# Swapping side chains on a minibinder for an apple cystatin

The target was a cystatin domain-containing protein from Malus, the apple genus: MRSGCVMALLALFLSHVYSQGLYGFAPIPSTHYPYVIEFAKFAVSEYNKKTTDKLAFERLVKGKYTSGTPIYYVLVIAAKNESLPNIPSSNYEATLTVGPIKTLDSFRKIYGLHAYPPIKI

The starting design was a minibinder of 68 residues: MTEIEQLEAELAALAAEYSRLTDEIQRERAAVGGDDKTPVMQELIRRGEAVLIRMHEVSDRIILLKAQ

Predicted structure:
């Protein structure tokens, strides 16, 4: 098989995979840009509407996205649950579909070195 | 103003426009019972997509300039 044919087929395959967002995520350019902060605040607001929790947004810790239409974001958000005042601020992972209509796809507390597990009674 | 500062100001304006458009889309979607195919909904969706594309173009330009 000629090397030029192999390279052409590989280029077509990579272009197709890239257009579908299968390369994974790229980091957001900054945790301080207004538009990513608005996405993070949207996620907290939507979570609060669906639950009895009253999370207060504190900061965007980090995030990543895939290109495409729509654009998918994964955001790590620091927030304080004001419904549970004795629990310190925690990190949450939010997944968003960002288009002309934004949707919150998932939202969960992160249980790592910087997060406390929920206490079940 | 530096080019980065000008682009950051443009990005803030685009983000405000995006927020206004998404609010308008939500109101119109409720008014038409979730029908995204009406001509008014399609035009609002088109405008929202255009603003998003421009926001990401501006953001990408800022990243490029900061890497220099």
């Amino acid at each position: 098989m000629r090397s030029g044919c192999v390279m052409a087929l590989l280029a077509l395959f990579l272009s197709h995979v890239y257009s579908q967002g299968l390369y994974g995520f790229a980091p957001i350019p900054s945790t301080h840009y207004p538009y990513v902060i608005e996405f993070a605040k949207f996620a907290v607001s939507e979570y609060n509407k669906k639950t009895t929790d009253k999370l207060a947004f504190e900061r965007l810790v980090k995030g990543k996205y895939t290109s495409g239409t729509p654009i998918y974001y994964v955001l790590v958000i620091a927030a304080k649950n004001e419904s549970l005042p004795n629990i310190p601020s925690s990190n949450y992972e939010a997944t968003l579909t960002v288009g002309p209509i934004k949707t919150l796809d998932s939202f969960r507390k992160i249980y790592g070195l910087h997060a406390y597990p929920p206490i079940k009674i | 103003m530096t080019e980065i500062e000008q682009l950051e100001a443009e990005l803030a304006a685009l983000a405000a426009e995006y927020s206004r458009l998404t609010d308008e889309i939500q109101r119109e979607r409720a008014a038409v019972g979730g029908d995204d195919k009406t001509p008014v909904m399609q035009e609002l969706i088109r405008r929202g997509e255009a603003v998003l594309i421009r926001m990401h173009e501006v953001s990408d330009r800022i990243i490029l300039l900061k890497a220099q």

The binder laid two helices across a site rich in aromatic rings and prolines. At one end, its Ile25, Arg29, Ile45 and Glu49 gathered around a target loop carrying Pro100 and Ile101. Its Tyr18 and Leu52 met the neighbouring surface around target Phe39, Val98 and Gly99, while residues farther along reached target Ile71, Tyr73, Tyr35, Tyr33 and Pro29. All structures and effects on binding here are a model's predictions, plausible perhaps, but never measured.

Mutant 1. Introduced into this binder, isoleucine 45 to arginine was a large setback for predicted binding. Ile45, on the second helix, had rested against target Pro100, and with arginine the model could not place the binder reliably. A long, charged side chain is probably a poor partner for the nonpolar proline ring.

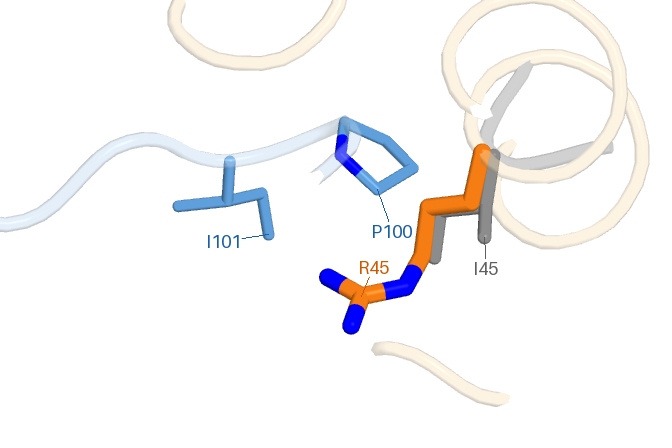
Isoleucine 45 to arginine, overlaid on the earlier pose near target Pro100 and Ile101, with the old side chain gray, the new one orange and target residues blue. Throughout, dashed lines are the polar contacts of just the one model drawn; only those that persist from model to model count as bonds in the text.

Mutant 2. One swap was made to the binder: arginine 29 to lysine. The predicted outcome for binding was a decline. Arg29, on the first helix, had leaned on target Ile101, whereas the lysine version found no dependable position. Both residues are positive, so arginine's longer reach or flat tip may have mattered more than charge.

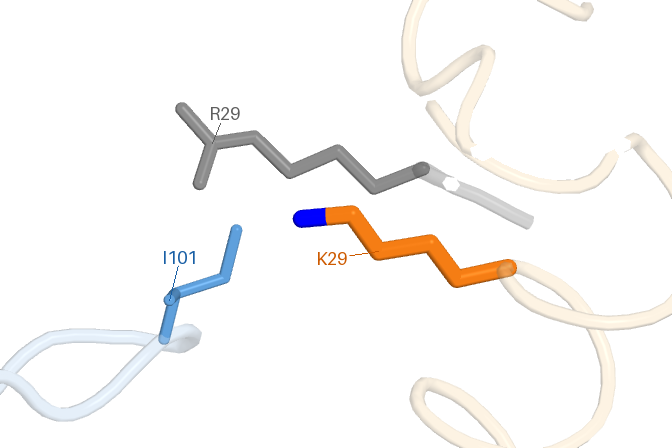
Arginine 29 to lysine, beside target Ile101.

Mutant 3. With histidine 56 to threonine applied, modelled binding was greatly enhanced. The histidine, on the second helix, had touched target Ile71 and hydrogen-bonded to Tyr73. Threonine gave up that bond, kept Ile71 and added target Tyr65 and Ser67. Nearby, binder Ile53 met target Thr69, while binder Ser59 and the backbone of Asp60 engaged target Tyr65. The smaller side chain seemingly let this stretch of helix settle against the target. This became the running best.

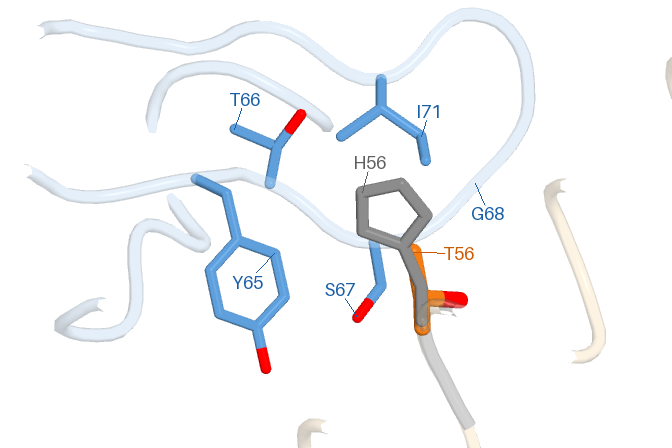
Histidine 56 to threonine, with the old binder overlaid on the new pose near target Tyr65, Ser67 and Ile71.

Mutant 4. Introduced into the running best, isoleucine 45 to phenylalanine was a major setback for computed binding. The ring kept target Pro100 and reached Ile101, but binder Ile25 and Arg29 both lost their hold on Ile101. Farther away, binder Ser59 switched its hydrogen bond from target Tyr65 to Tyr35. The extra bulk may have shifted the whole binder.

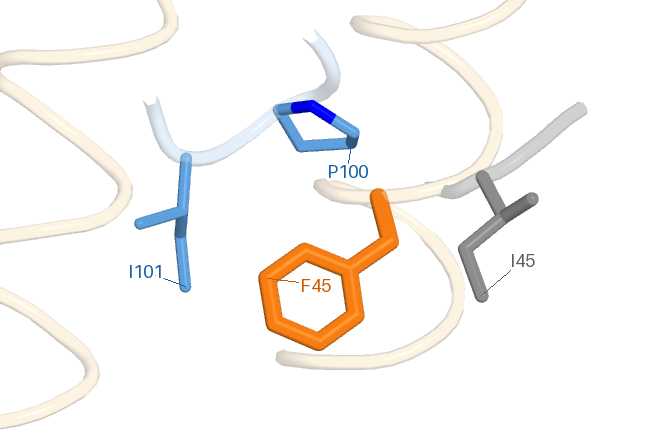
Isoleucine 45 to phenylalanine, beside target Pro100 and Ile101.

Mutant 5. The swap was glutamate 49 to asparagine, and the expected result was weaker binding. On the second helix, both the old acid and the shorter, neutral amide lay against target Thr69 and Pro100, so the contacts did not explain the decline.

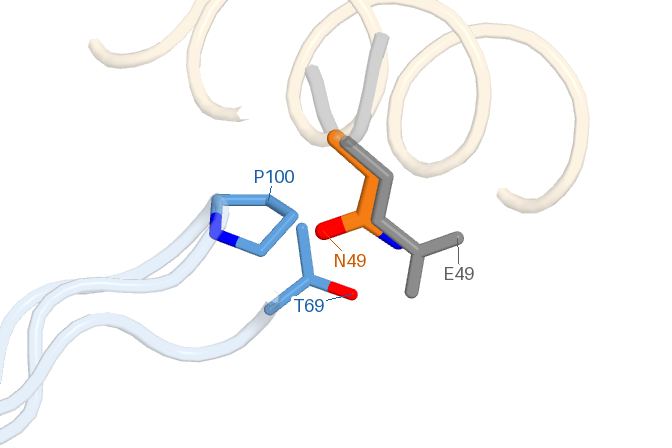
Glutamate 49 to asparagine, beside target Thr69 and Pro100.

Mutant 6. With threonine 56 to isoleucine and serine 59 to glycine applied, predicted binding was sharply reduced. Thr56 had contacted target Tyr65, Ser67 and Ile71, and Ser59 had both touched and hydrogen-bonded to Tyr65. Afterwards no convincing complex emerged. Each swap removed a hydroxyl, and glycine also tends to loosen helices, so either could have been responsible.

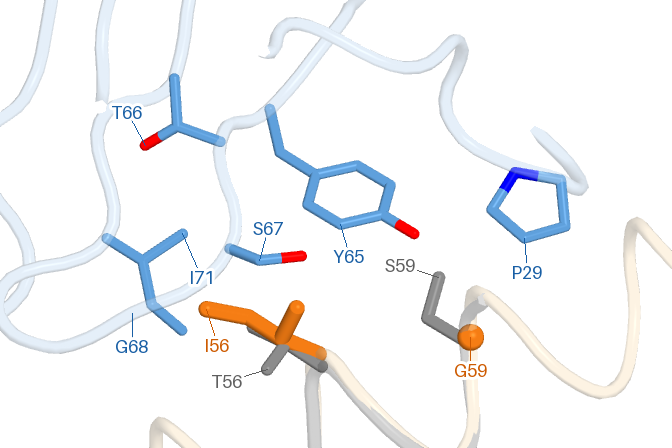
Threonine 56 to isoleucine and serine 59 to glycine, overlaid on the earlier pose near target Tyr65, Ser67 and Ile71.

Mutant 7. Introduced together, serine 59 to threonine and isoleucine 62 to leucine were a large setback for modelled binding. Ser59 had bonded to target Tyr65, and Ile62, a turn farther along, had sat against target Pro29. The mutant's placement was uncertain. Both swaps preserve chemistry while altering shape, which suggests a close fit at one position or both.

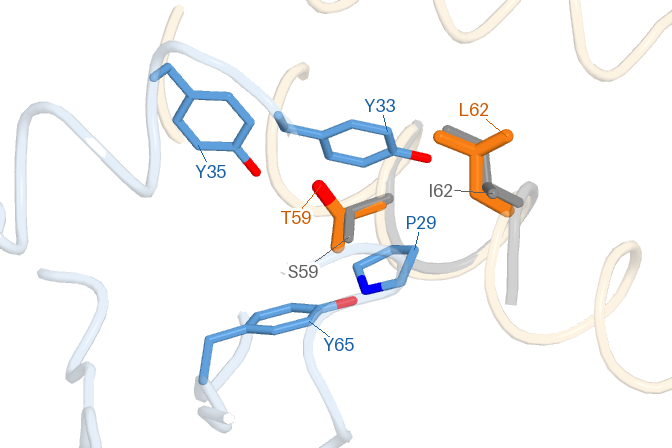
Serine 59 to threonine and isoleucine 62 to leucine, overlaid on the earlier pose near target Pro29, Tyr33, Tyr35 and Tyr65.

Mutant 8. Two swaps were made: glutamate 10 to arginine and glutamate 49 to asparagine. The predicted outcome for binding was an improvement. Position 10, on the first helix, had no lasting target contact before or after, and position 49 stayed against target Thr69 and Pro100. Since Asn49 alone had fared worse, Arg10 apparently made the difference, by itself or in combination. The contacts offered no reason, though the binder's less negative charge is a possibility. Both swaps joined Thr56 in the running best.

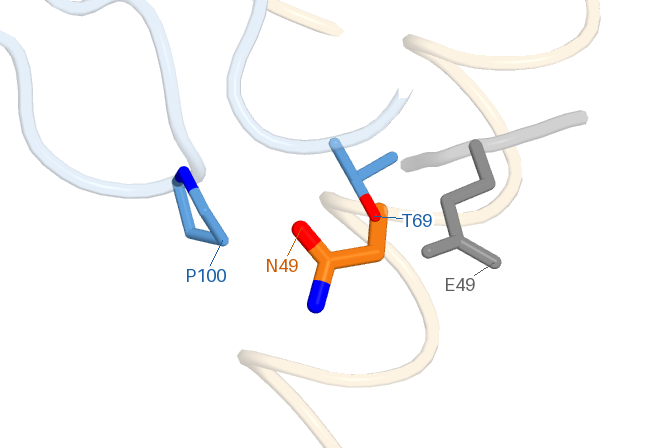
Glutamate 49 to asparagine, shown with target Thr69 and Pro100.

Mutant 9. With aspartate 60 to leucine applied, computed binding fell steeply. Asp60, on the second helix, had hydrogen-bonded to target Tyr65 and Ser67, whereas leucine only grazed target Ala26 and Tyr65. Binder Thr56 also lost target Ile71, and Ser59 again traded its bond to target Tyr65 for Tyr35. A hydrocarbon side chain cannot form hydrogen bonds, and their loss probably unseated the neighbours.

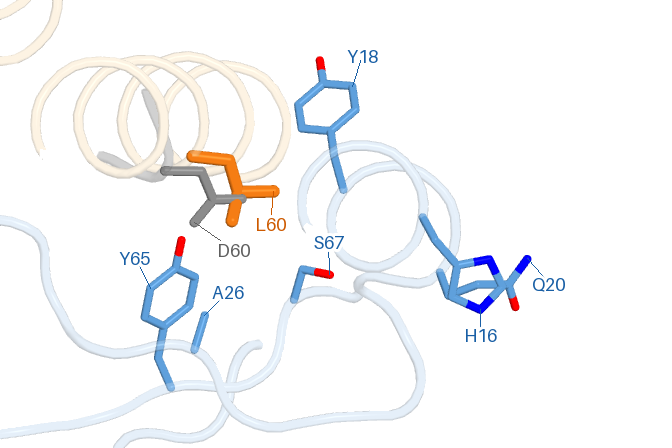
Aspartate 60 to leucine, near target Ala26, Tyr65 and Ser67.

Mutant 10. Introduced as a pair, isoleucine 45 to leucine and lysine 66 to aspartate were a severe setback for predicted binding. Leucine still touched target Pro100. Lys66, near the binder's end, had hydrogen-bonded to the backbone of target Pro29, while aspartate found no regular partner. Aspartate cannot donate such a bond, a plausible cause, but neither swap was tested alone.

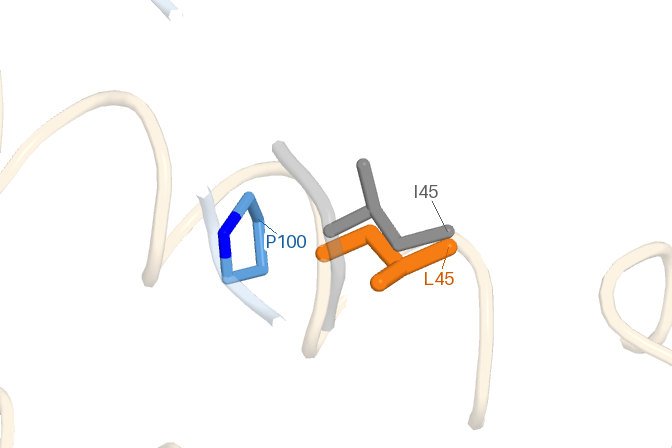
Isoleucine 45 to leucine, beside target Pro100.

Mutant 11. The swaps were tyrosine 18 to glutamate and leucine 52 to isoleucine, and the modelled outcome for binding was a steep decline. Tyr18, on the first helix, had contacted target Phe39, Val98 and Lys102 and hydrogen-bonded to the backbone of Gly99. Leu52, on the second, had covered target Ile71, Val98 and Gly99. The model could not settle on a complex, and this pair alone could not show which swap mattered.

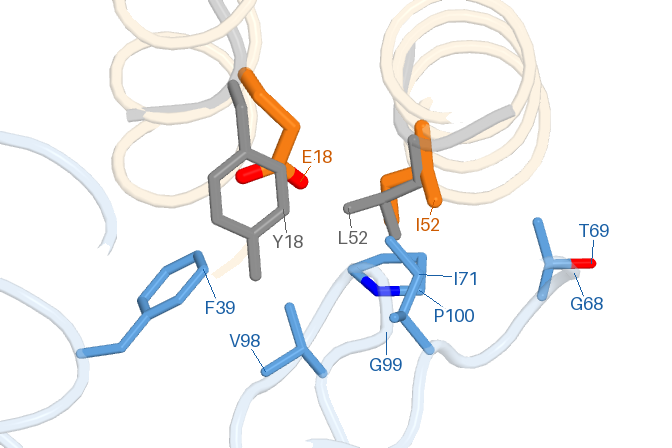
Tyrosine 18 to glutamate and leucine 52 to isoleucine, overlaid on the earlier pose near target Phe39, Ile71, Val98 and Gly99.

Mutant 12. With threonine 56 to isoleucine and glutamate 57 to arginine applied, binding was predicted to be much reduced. Isoleucine kept threonine's partners, and neither residue at 57 held on to the target. Elsewhere, binder Tyr18 lost target Lys102, Asn49 lost target Thr69, and Ser59's bond moved from target Tyr65 to Tyr35. Having also appeared in mutant 6, the bulkier Ile56 was the likelier cause, though it was never isolated.

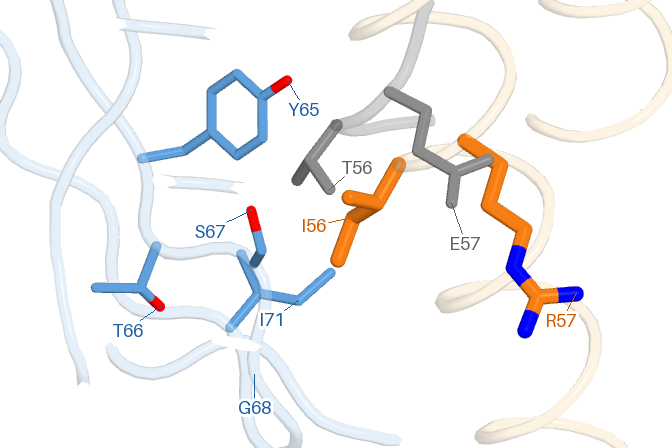
Threonine 56 to isoleucine and glutamate 57 to arginine, near target Tyr65, Ser67 and Ile71.

Mutant 13. Introduced alone, tyrosine 18 to glutamate was a large setback for expected binding. As in mutant 11, no trustworthy arrangement appeared, so this swap sufficed without the one at 52. Glutamate likely fails because it puts a charge beside nonpolar target Phe39 and Val98 and lacks the ring and hydroxyl that reached the Gly99 backbone.

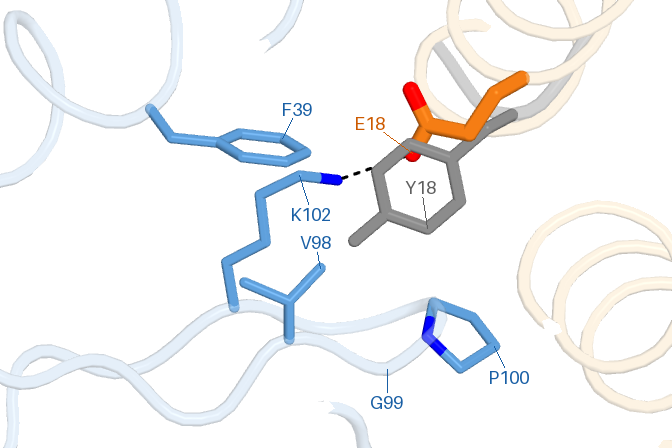
Tyrosine 18 to glutamate, near target Phe39, Val98, Gly99 and Lys102.

Mutant 14. A single swap was made: isoleucine 62 to tyrosine. The computed outcome for binding was a sharp decline. Isoleucine had rested on target Pro29, but with tyrosine the binder had no clear position. The large ring may not fit where a compact side chain did.

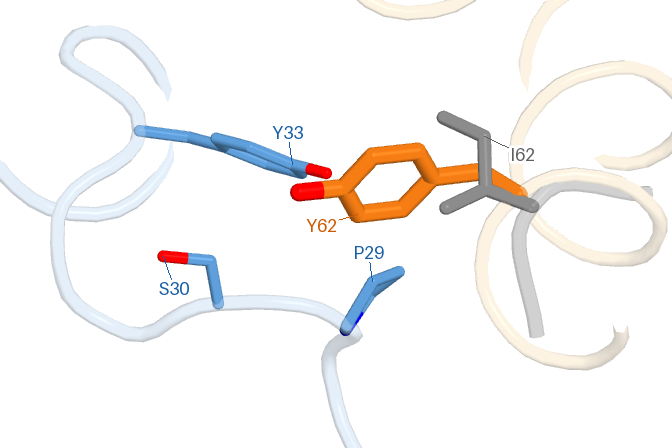
Isoleucine 62 to tyrosine, overlaid on the earlier pose near target Pro29, Ser30 and Tyr33.

Mutant 15. With aspartate 60 to threonine and arginine 61 to alanine applied, modelled binding was greatly reduced. Threonine merely brushed target Tyr65, without aspartate's bonds to Tyr65 and Ser67, and position 61 had no consistent contact either way. Binder Thr56 lost target Tyr65 and Ile71, and Ser59's bond shifted to target Tyr35. The resemblance to mutant 9 points to the loss of Asp60, although Ala61 may have contributed.

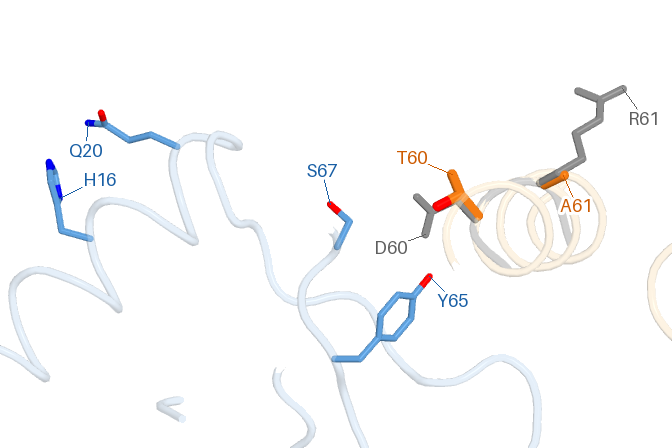
Aspartate 60 to threonine and arginine 61 to alanine, near target Tyr65 and Ser67.

Mutant 16. Introduced into the running best, glycine 48 to alanine was an improvement for predicted binding. Glycine, on the second helix, had hardly reached target Pro100, and alanine's methyl group settled against it. Binder Thr56 gained a hydrogen bond to the backbone of target Gly68, while binder Ile25 lost target Ile101. Alanine probably filled a small gap and may also have steadied the helix. The swap was kept.

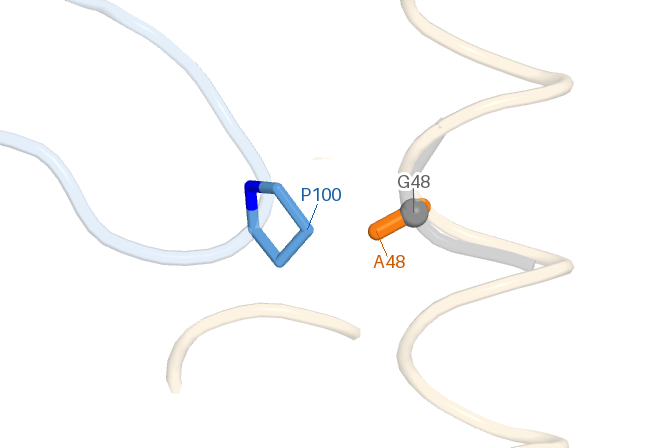
Glycine 48 to alanine, beside target Pro100.

Mutant 17. Two swaps were made: leucine 52 to glutamine and isoleucine 63 to leucine. The predicted outcome for binding was a large decline. Leu63 kept isoleucine's contacts with target Pro27, Pro29 and Tyr65. Gln52 retained target Ile71 but exchanged packing against Val98 and Gly99 for contact with Thr69 and a bond to the Val98 backbone. Binder Thr22 gained target Pro100 as Ala48 lost it, and Tyr18 lost target Phe39 and Lys102. A polar amide in this greasy patch is the more suspect swap, but the two were not separated.

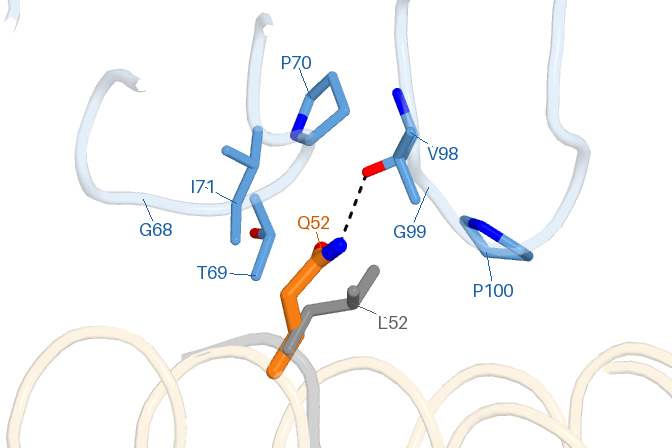
Leucine 52 to glutamine, near target Thr69, Ile71, Val98 and Gly99.

The best design overall was mutant 16, carrying glutamate 10 to arginine, glycine 48 to alanine, glutamate 49 to asparagine and histidine 56 to threonine. It was predicted to bind far better than the start, with a confidently modelled interface.

Its sequence was: MTEIEQLEARLAALAAEYSRLTDEIQRERAAVGGDDKTPVMQELIRRANAVLIRMTEVSDRIILLKAQ

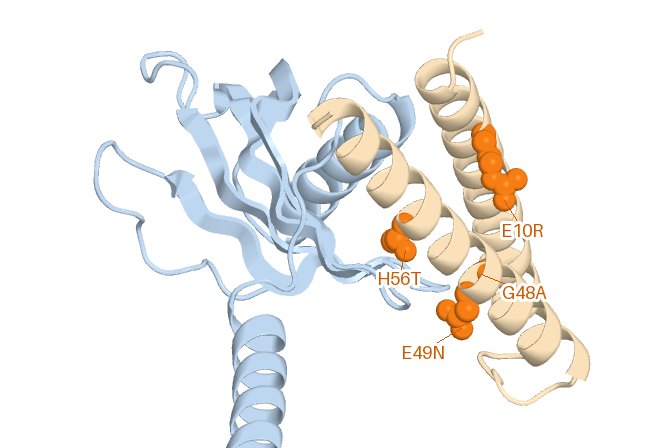
The final complex, with the target pale blue, the binder pale orange and side chains that differ from the start as orange spheres.

Around the target's Val98 to Pro100, the predictions favored snug, largely nonpolar packing: binder tyrosine at 18, with its bond to the target backbone, leucine at 52, isoleucine at 45 and alanine at 48. Against target Tyr65 to Gly68, they favored small hydrogen-bonding side chains, namely binder Thr56, Ser59 and Asp60. At target Pro29, the best design used Ile62 and Ile63 for packing and Lys66 for a backbone bond. Binder Glu8, Leu11, Ala15 and Met55 covered target Tyr33 and Tyr35 but were never varied, and Asn49 was favored only alongside Arg10.

The predictions argued against an acid at binder position 18, arginine or an aromatic ring at 45, lysine at 29, tyrosine at 62 and giving up the hydrogen bonds at 60. Less directly, they discouraged isoleucine at 56 and a polar residue at 52. Every mutant that moved binder Ser59's hydrogen bond from target Tyr65 to Tyr35 fared far worse, so the favored binder fills small gaps while leaving that polar patch undisturbed.